Designing a minibinder against an immunity protein 35 domain

The surface our binder covers is mostly helical: a strip of leucines and other nonpolar side chains, with a pair of aspartates at one end and a tyrosine and a glutamate at the other. It belongs to an immunity protein 35 domain-containing protein from Actinomycetota.

Target sequence: MRSAPPTWKLEGFLDCLDAWAESESPDDDLRLVVTAWVLTRYEDPYQGVRREGGHPNLWYGVVPYSGDGAASVVVCGYWIEESTRTVRCDSFAKLTLAG

Starting binder, 92 residues: DEEEEEEEEEDEEEREEMRLEYLEIAAEGAAAMGFSEEEVEKLYKLFKNGSPPALRYFAVKIRALASFDDDDFDDDDEFYEILREILRLLLA

Backbone model:
């Protein structure tokens, strides 16, 4: 029901992806996984993310399949603005998993 | 319906066949989106080395954009522009 909401606008993701790629030098597979995930935010930015504590409008998502055997994963932080249906990228970061 | 497609026993060969099919879809769609033959070859190589979920997602979206009869994602669509820019980012 709510079954075909309008798509969301994505803002700032290309700049954040550029910065992430320059900073982390990800291999080709990781670049594909992360960019594919970014495109899924167009349909549902709430899927698979949780609100970041301490920031009332910041959401945090772990990019699925971004791990190299669970040693680390890529996380993305972004804001969701309902009134404009806009998702604005804050950052990409590598999160090291202790295991 | 998630129970229809779980083949976890010995599906490496089937998975590879699906990958090859998606690779061809993605390459042909990228060409239809206006990438040069050289760029399409580079994208094909990237997709070939990529994880199956990412490849599947790209192939599906590229095919939808390349097939324009019910085109909600034509040249003026913000999604089309972002997808094209991401593909260019991947080529860099």
């Amino acid at each position: 029901m709510r079954s075909a909401p309008p798509t969301w606008k994505l803002e700032g993701f290309l700049d954040c992806l550029d910065a992430w790629a320059e900073s982390e030098s990800p291999d080709d597979d990781l670049r594909l996984v992360v960019t594919a995930w970014v495109l899924t935010r167009y349909e549902d930015p709430y899927q698979g993310v949780r609100r970041e504590g301490g920031h009332p409008n910041l959401w945090y998502g772990v990019v699925p399949y971004s791990g190299d055997g669970a040693a680390s994963v890529v996380v993305c932080g972004y804001w969701i603005e309902e009134s404009t249906r806009t998702v604005r990228c804050d950052s990409f970061a590598k999160l090291t998993l202790a295991g | 319906d998630e129970e229809e497609e779980e083949e976890e026993e010995e599906d490496e060969e089937e998975r590879e066949e699906m990958r090859l099919e998606y690779l061809e879809i993605a390459a042909e769609g990228a060409a239809a989106m206006g990438f040069s033959e050289e760029e399409v070859e580079k994208l094909y190589k990237l997709f070939k080395n990529g994880s199956p979920p990412a490849l599947r997602y790209f192939a599906v979206k590229i095919r939808a954009l390349a097939s324009f009869d019910d085109d909600d994602f034509d040249d003026d669509d913000e999604f089309y522009e972002i997808l094209r820019e991401i593909l260019r980012l991947l080529l860099a």

Every structure and binding effect here is predicted by computation, and none is measured in a laboratory.

At the start, the binder's helix 2 meets the target's Asp28 and Leu32, helix 3 lies along the stretch from Leu32 to Glu43, and helix 4 reaches Leu10, Leu14, Arg31 and Tyr42. Swaps are always made in the binder, each time on the running best.

1. Leu90, in helix 4, rests against the target's Arg31 and Leu32, with a backbone hydrogen bond to Arg31. How does a design with glutamine in place of Leu90 bind compared with the running best? Prediction: Far more weakly. No reliable pose emerges, and leucine stays. A polar amide is probably a poor partner for this nonpolar patch.

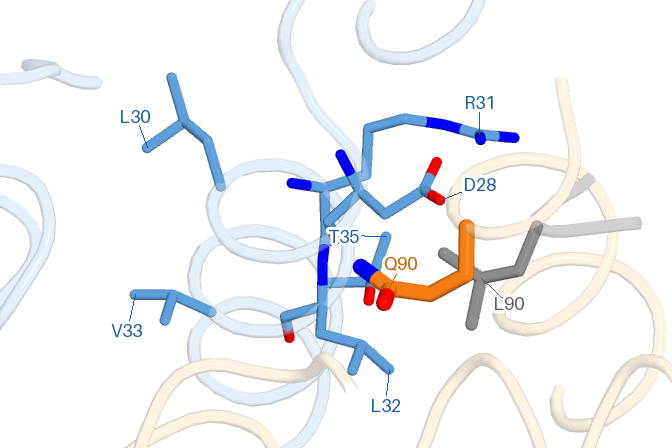
Glutamine (orange) in place of Leu90 (gray), overlaid on the earlier pose, with target residues including Arg31, Leu32 and Thr35 in blue. Here and below, any dashes link polar atoms that lie close in one sampled model; the description keeps to bonds found in a majority of the models.

2. Phe58, in helix 3, covers the target's Leu32, Thr35, Ala36 and Leu39. In helix 4, Glu78 grazes the target's Lys9 and Tyr42, while Phe79 contacts Leu39 and Tyr42. What happens with leucine in place of Phe58, arginine in place of Glu78 and isoleucine in place of Phe79? Prediction: Binding gets much weaker. The pose is uncertain and the design is dropped. Losing both rings may leave hollows, though no swap can be blamed individually.

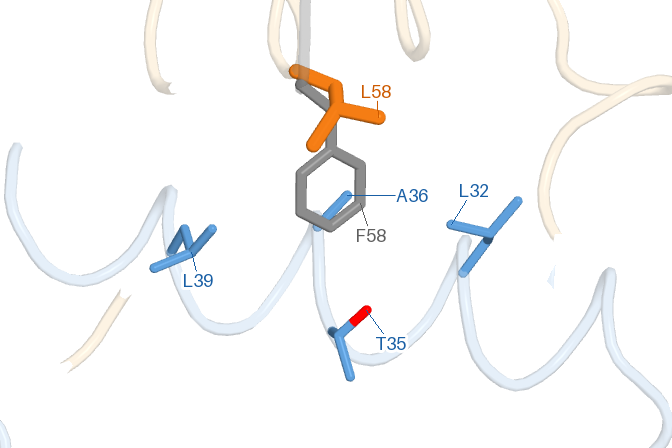
Leucine in place of Phe58, overlaid on the earlier pose beside the target's Leu32, Thr35, Ala36 and Leu39.

3. Pro53, early in helix 3, leans on the target's Tyr65. Which direction does binding move with isoleucine in place of Pro53? Prediction: Upward. This becomes the running best. Ile53 meets the same tyrosine, perhaps covering its ring better, although the binder's Ala54 loses touch with the target's Val33.

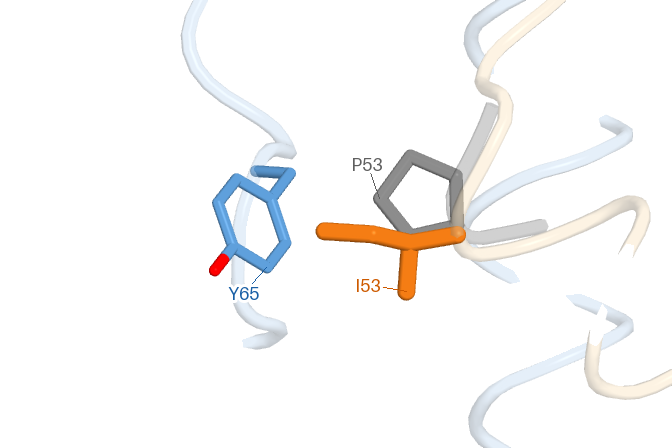
Isoleucine in place of Pro53, beside the target's Tyr65.

4. Leu65, in the binder's helix 3, makes no lasting target contact. Is binding better with isoleucine in place of Leu65, or not? Prediction: Not better; about unchanged. The running best stands. Isoleucine also stays clear of the target, which may be why it matters little, even though the binder's Tyr57 loses contact with the target's Leu39.

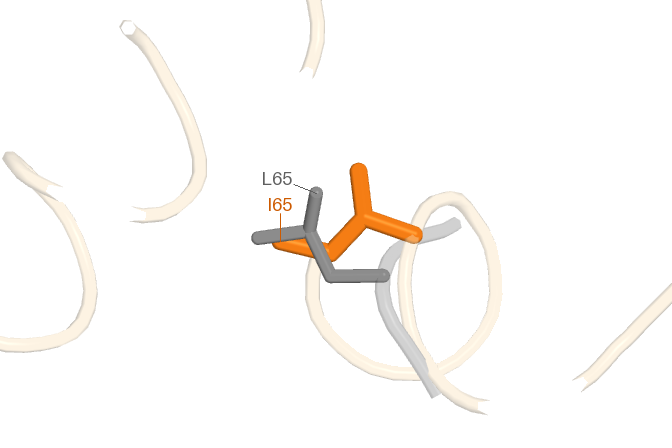
Isoleucine in place of Leu65, with no target residue near enough to draw.

5. Leu46 in helix 2 touches the target's Asp28, Ile53 touches its Tyr65, and Ile86 in helix 4 touches its Thr35 and Leu39. If the running best acquires methionine in place of Leu46, lysine in place of Ile53 and leucine in place of Ile86, where does binding move? Prediction: Downward, most likely. None is kept. Altered nonpolar packing is a plausible cause, but there is no dependable pose to check.

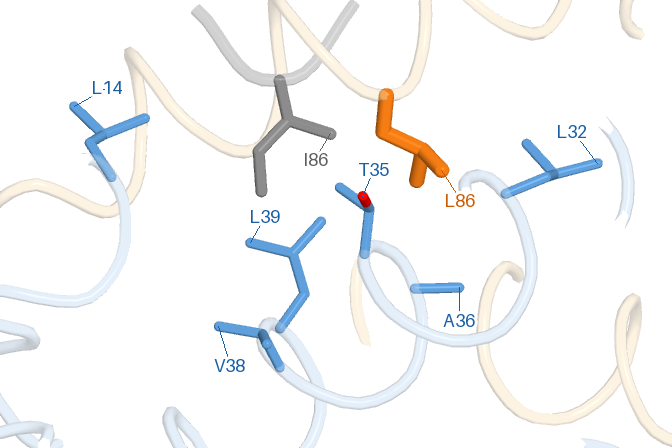
Leucine in place of Ile86, near the target's Leu14, Thr35 and Leu39.

6. Gly50, in a loop, skims the target's Asp29 and Leu32, while Ile82 in helix 4 sits against its Leu10 and Tyr42. Does a design with arginine in place of Gly50 and asparagine in place of Ile82 show enhanced affinity? Prediction: No, greatly diminished. The design is set aside, and without a trustworthy pose the contacts cannot tell us why.

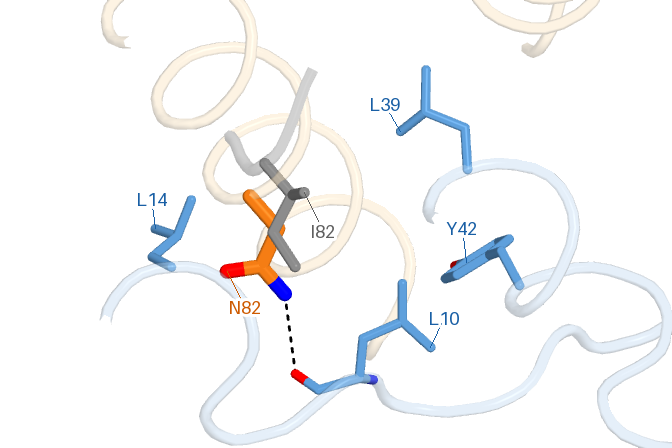
Asparagine in place of Ile82, near the target's Leu10, Leu14, Leu39 and Tyr42.

7. Leu46 still lies against the target's Asp28. How does a design with only phenylalanine in place of Leu46 bind compared with the running best? Prediction: More weakly. Its placement is uncertain, and leucine stays. The larger ring may fit poorly in this version of the interface.

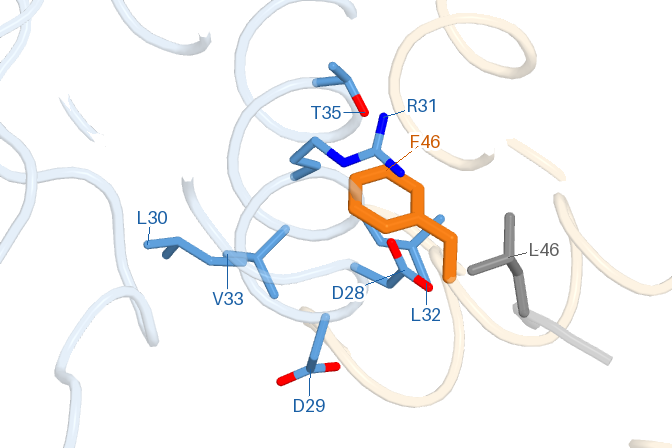
Phenylalanine in place of Leu46, overlaid on the earlier pose near the target's Asp28, Asp29 and Leu32.

8. Asp72, in the loop before helix 4, has no regular partner on the target. What happens to binding if we go with asparagine in place of Asp72? Prediction: Nothing really; it is roughly unchanged. The swap is not kept. Asparagine finds no partner either, so this charge seems unimportant here. Elsewhere, Ala54 regains the target's Val33 and Phe79 a backbone hydrogen bond to its Tyr42, without evident benefit.

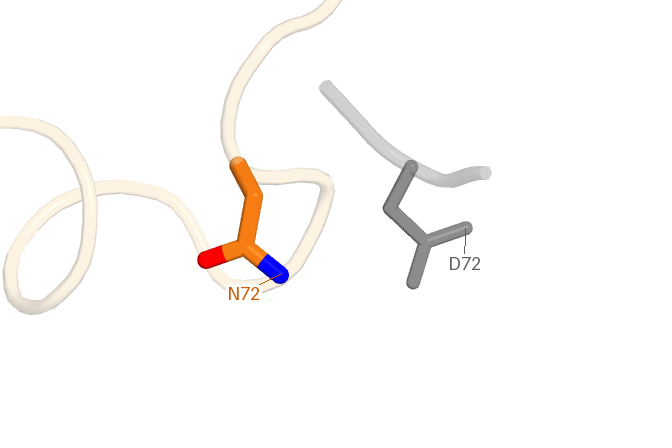
Asparagine in place of Asp72, with the old binder overlaid on the new pose and no target residue near enough to draw.

9. Gly50 brushes the target's Asp29 and Leu32. Tyr57, in helix 3, contacts the target's Ala36, Leu39 and Thr40 and hydrogen-bonds to the Leu39 backbone. Which direction does binding move with threonine in place of Gly50 and phenylalanine in place of Tyr57? Prediction: Steeply downward. The design has no clear pose and is dropped. Phenylalanine lacks the hydrogen-bonding hydroxyl, and threonine may strain the loop; either could matter.

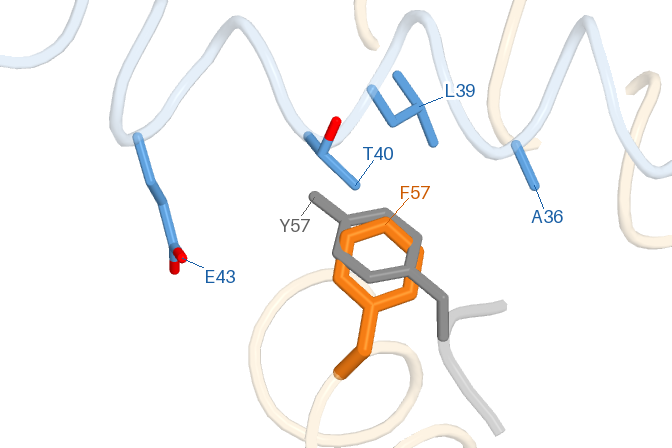
Phenylalanine in place of Tyr57, near the target's Ala36, Leu39, Thr40 and Glu43.

10. Phe47 in helix 2 presses on the target's Leu32. In helix 4, Glu78 makes a backbone hydrogen bond to the target's Tyr42, and Leu83 just reaches its Leu39. Is binding better with leucine in place of Phe47, lysine in place of Glu78 and tyrosine in place of Leu83? Prediction: No, it is far worse. The running best stands. With the pose unresolved, lost packing at binder position 47 and crowding at 83 are only possibilities.

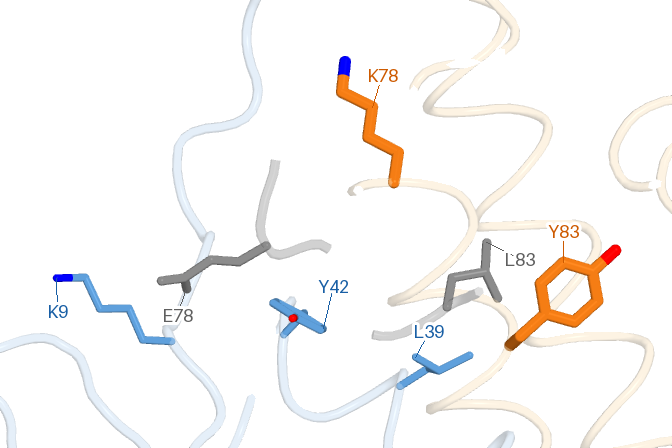
Lysine in place of Glu78 and tyrosine in place of Leu83, overlaid on the earlier pose near the target's Lys9, Leu39 and Tyr42.

11. Glu78 has its backbone bond to the target's Tyr42, Ile82 contacts that tyrosine and the target's Leu10, and Leu83 grazes its Leu39. If the running best acquires glycine in place of Glu78, asparagine in place of Ile82 and isoleucine in place of Leu83, where does binding move? Prediction: Sharply upward, most likely. All three are carried forward. Asn82 hydrogen-bonds to the target's Tyr42 and Leu10 backbone, Ile83 settles onto Leu39, and Gly78 hardly meets Tyr42. The binder's Lys61 also gains contact with Leu39, while its Tyr57 and Ile86 lose theirs. Asn82 appeared in design 6 too, so any benefit from it probably depends on the accompanying residues.

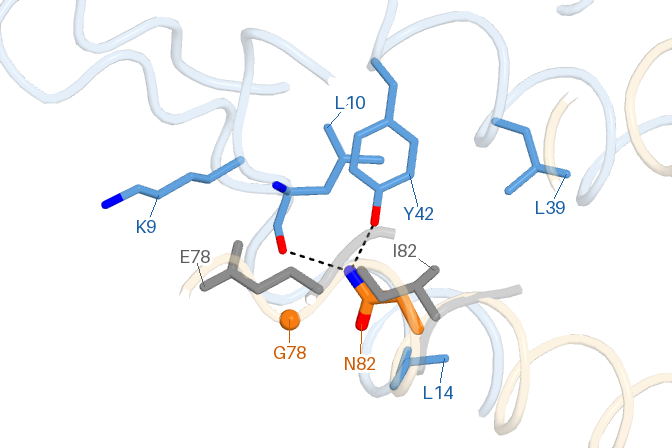
Asparagine in place of Ile82 and glycine in place of Glu78, near the target's Lys9, Leu10 and Tyr42.

12. Leu46 now contacts the target's Asp28 and Leu32, while Gly50 only skims its Asp29 and Leu32. Does a design with phenylalanine in place of Leu46 and arginine in place of Gly50 show enhanced affinity? Prediction: Yes, enhanced. It becomes the running best. Both new side chains lie against Asp28 and Leu32, and Arg50 forms a salt bridge with Asp29. Tyr57 gains the target's Val33 and Trp37, while Asn82 loses its bond to the target's Leu10. Charge pairing plausibly helps, but these swaps featured in the setbacks of designs 6 and 7, so they may need each other or the remodelled helix 4.

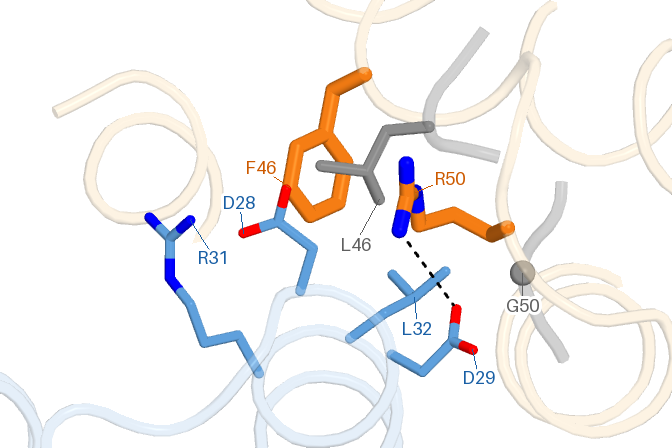
Phenylalanine in place of Leu46 and arginine in place of Gly50, near the target's Asp28, Asp29 and Leu32.

13. The binder's Leu65 and Ile83 now both contact the target's Leu39 and Tyr42, and Asp72 brushes its Arg2. How does a design with alanine in place of Leu65, serine in place of Asp72 and methionine in place of Ile83 bind compared with the running best? Prediction: Much more weakly. It lacks a reliable pose and is dropped. A short alanine and a flexible methionine may loosen the packing around Leu39.

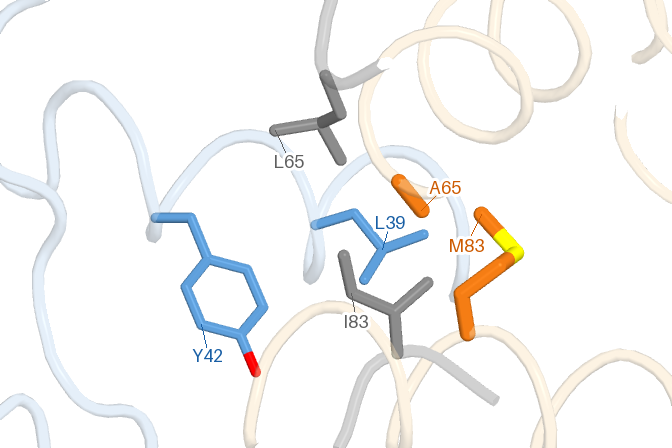
Methionine in place of Ile83 and alanine in place of Leu65, beside the target's Leu39 and Tyr42.

14. Arg50 pairs with the target's Asp29, Ile62 in helix 3 grazes its Leu39, and Glu85 in helix 4 lies along its Leu14. What happens with isoleucine in place of Arg50, tyrosine in place of Ile62 and leucine in place of Glu85? Prediction: Binding gets far weaker. None is kept, and the pose is uncertain. Losing the salt bridge is one likely cost, and a bulky tyrosine could add another.

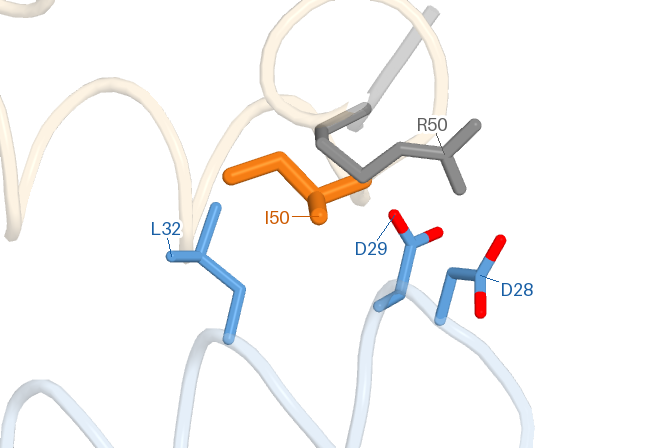
Isoleucine in place of Arg50, overlaid on the earlier pose near the target's Asp28, Asp29 and Leu32.

15. Along helix 4, Ile83 contacts the target's Leu39 and Tyr42, Ile86 meets its Leu14, and Leu91 just reaches its Arg31. Which direction does binding move with glutamate in place of Ile83, tyrosine in place of Ile86 and tryptophan in place of Leu91? Prediction: Far downward. No dependable pose results, and the running best stands. Burying a charge beside Leu39 is probably costly, and the large rings may not fit.

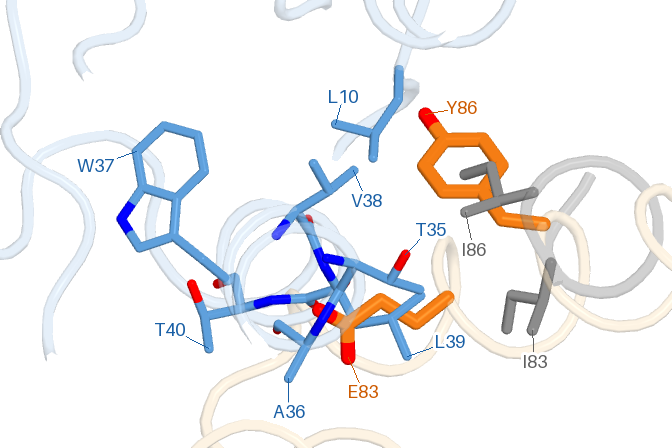
Tyrosine in place of Ile86 and glutamate in place of Ile83, overlaid on the earlier pose near the target's Leu10, Thr35 and Leu39.

16. Along helix 3, Ala54 touches the target's Asp29 and Leu32, Ala64 scarcely reaches its Glu43, and Leu65 contacts its Leu39 and Tyr42. Is binding better with proline in place of Ala54, arginine in place of Ala64 and isoleucine in place of Leu65? Prediction: Better, yes. This becomes the running best. Pro54 fits against the target's Asp29 and Val33, Arg64 forms a salt bridge with Glu43, and Ile65 keeps Leu39. The binder's Ser51 adds a hydrogen bond to Asp29. The new charge pair and a proline steadying the start of the helix may both help, though neither is tested alone.

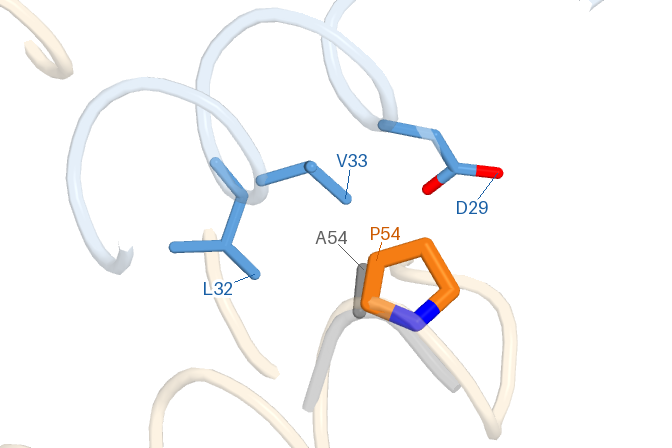
Proline in place of Ala54, near the target's Asp29, Leu32 and Val33.

17. Phe46 covers the target's Asp28 and Leu32, Pro54 meets its Asp29 and Val33, and Phe73, in a loop, rests on its Pro5 and Thr7. If the running best acquires tryptophan in place of Phe46, leucine in place of Pro54 and leucine in place of Phe73, where does binding move? Prediction: Steeply downward, most likely. The design has no clear pose and is dropped. Each swap reshapes an existing contact, so any could spoil the fit.

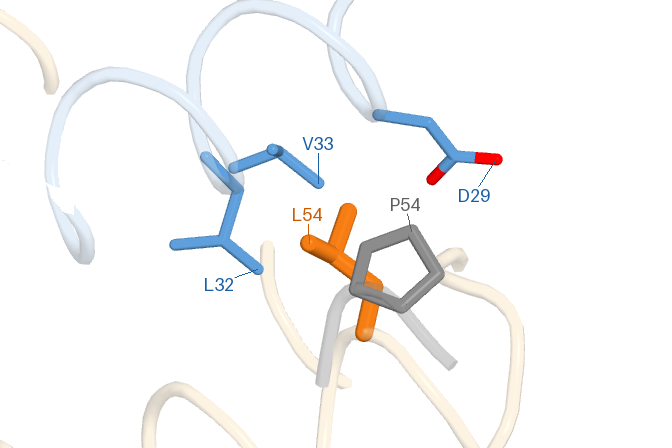
Leucine in place of Pro54, overlaid on the earlier pose near the target's Asp29, Leu32 and Val33.

The best overall is design 16, which has a confidently modelled interface and is predicted to bind far better than the start. It carries Phe46, Arg50, Ile53, Pro54, Arg64, Ile65, Gly78, Asn82 and Ile83.

Final sequence: DEEEEEEEEEDEEEREEMRLEYLEIAAEGAAAMGFSEEEVEKLYKFFKNRSPIPLRYFAVKIRRIASFDDDDFDDDDGFYENIREILRLLLA

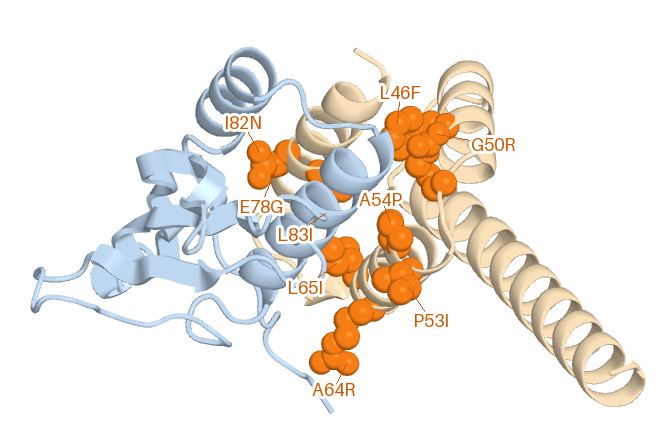
The whole final complex, with the target pale blue, the binder pale orange and side chains that differ from the start as orange spheres.

So what does this target want from a binder? The predictions favor nonpolar cover along its central helix: Phe46, Phe47, Phe58 and Leu90 around the target's Leu32, and Phe58, Ile65 and Ile83 around its Leu39. Beside these, Tyr57 spans the target's Val33, Ala36 and Trp37, Pro54 meets its Val33, and Ile53 meets its Tyr65.

At the edges, they favor matched polar groups: Arg50 for the target's Asp28 and Asp29, Ser51 for its Asp29, Arg64 for its Glu43, and Asn82 for its Tyr42.

They disfavor glutamine at binder position 90 and, less certainly because the swaps came in groups, smaller side chains in place of the interface phenylalanines or a charged or bulky residue at 83. Only Ile53 earns its predicted gain as a lone swap. Phe46, Arg50 and Asn82 each appear in both a setback and an advance, so the predictions favor keeping them with the residues that accompany them here.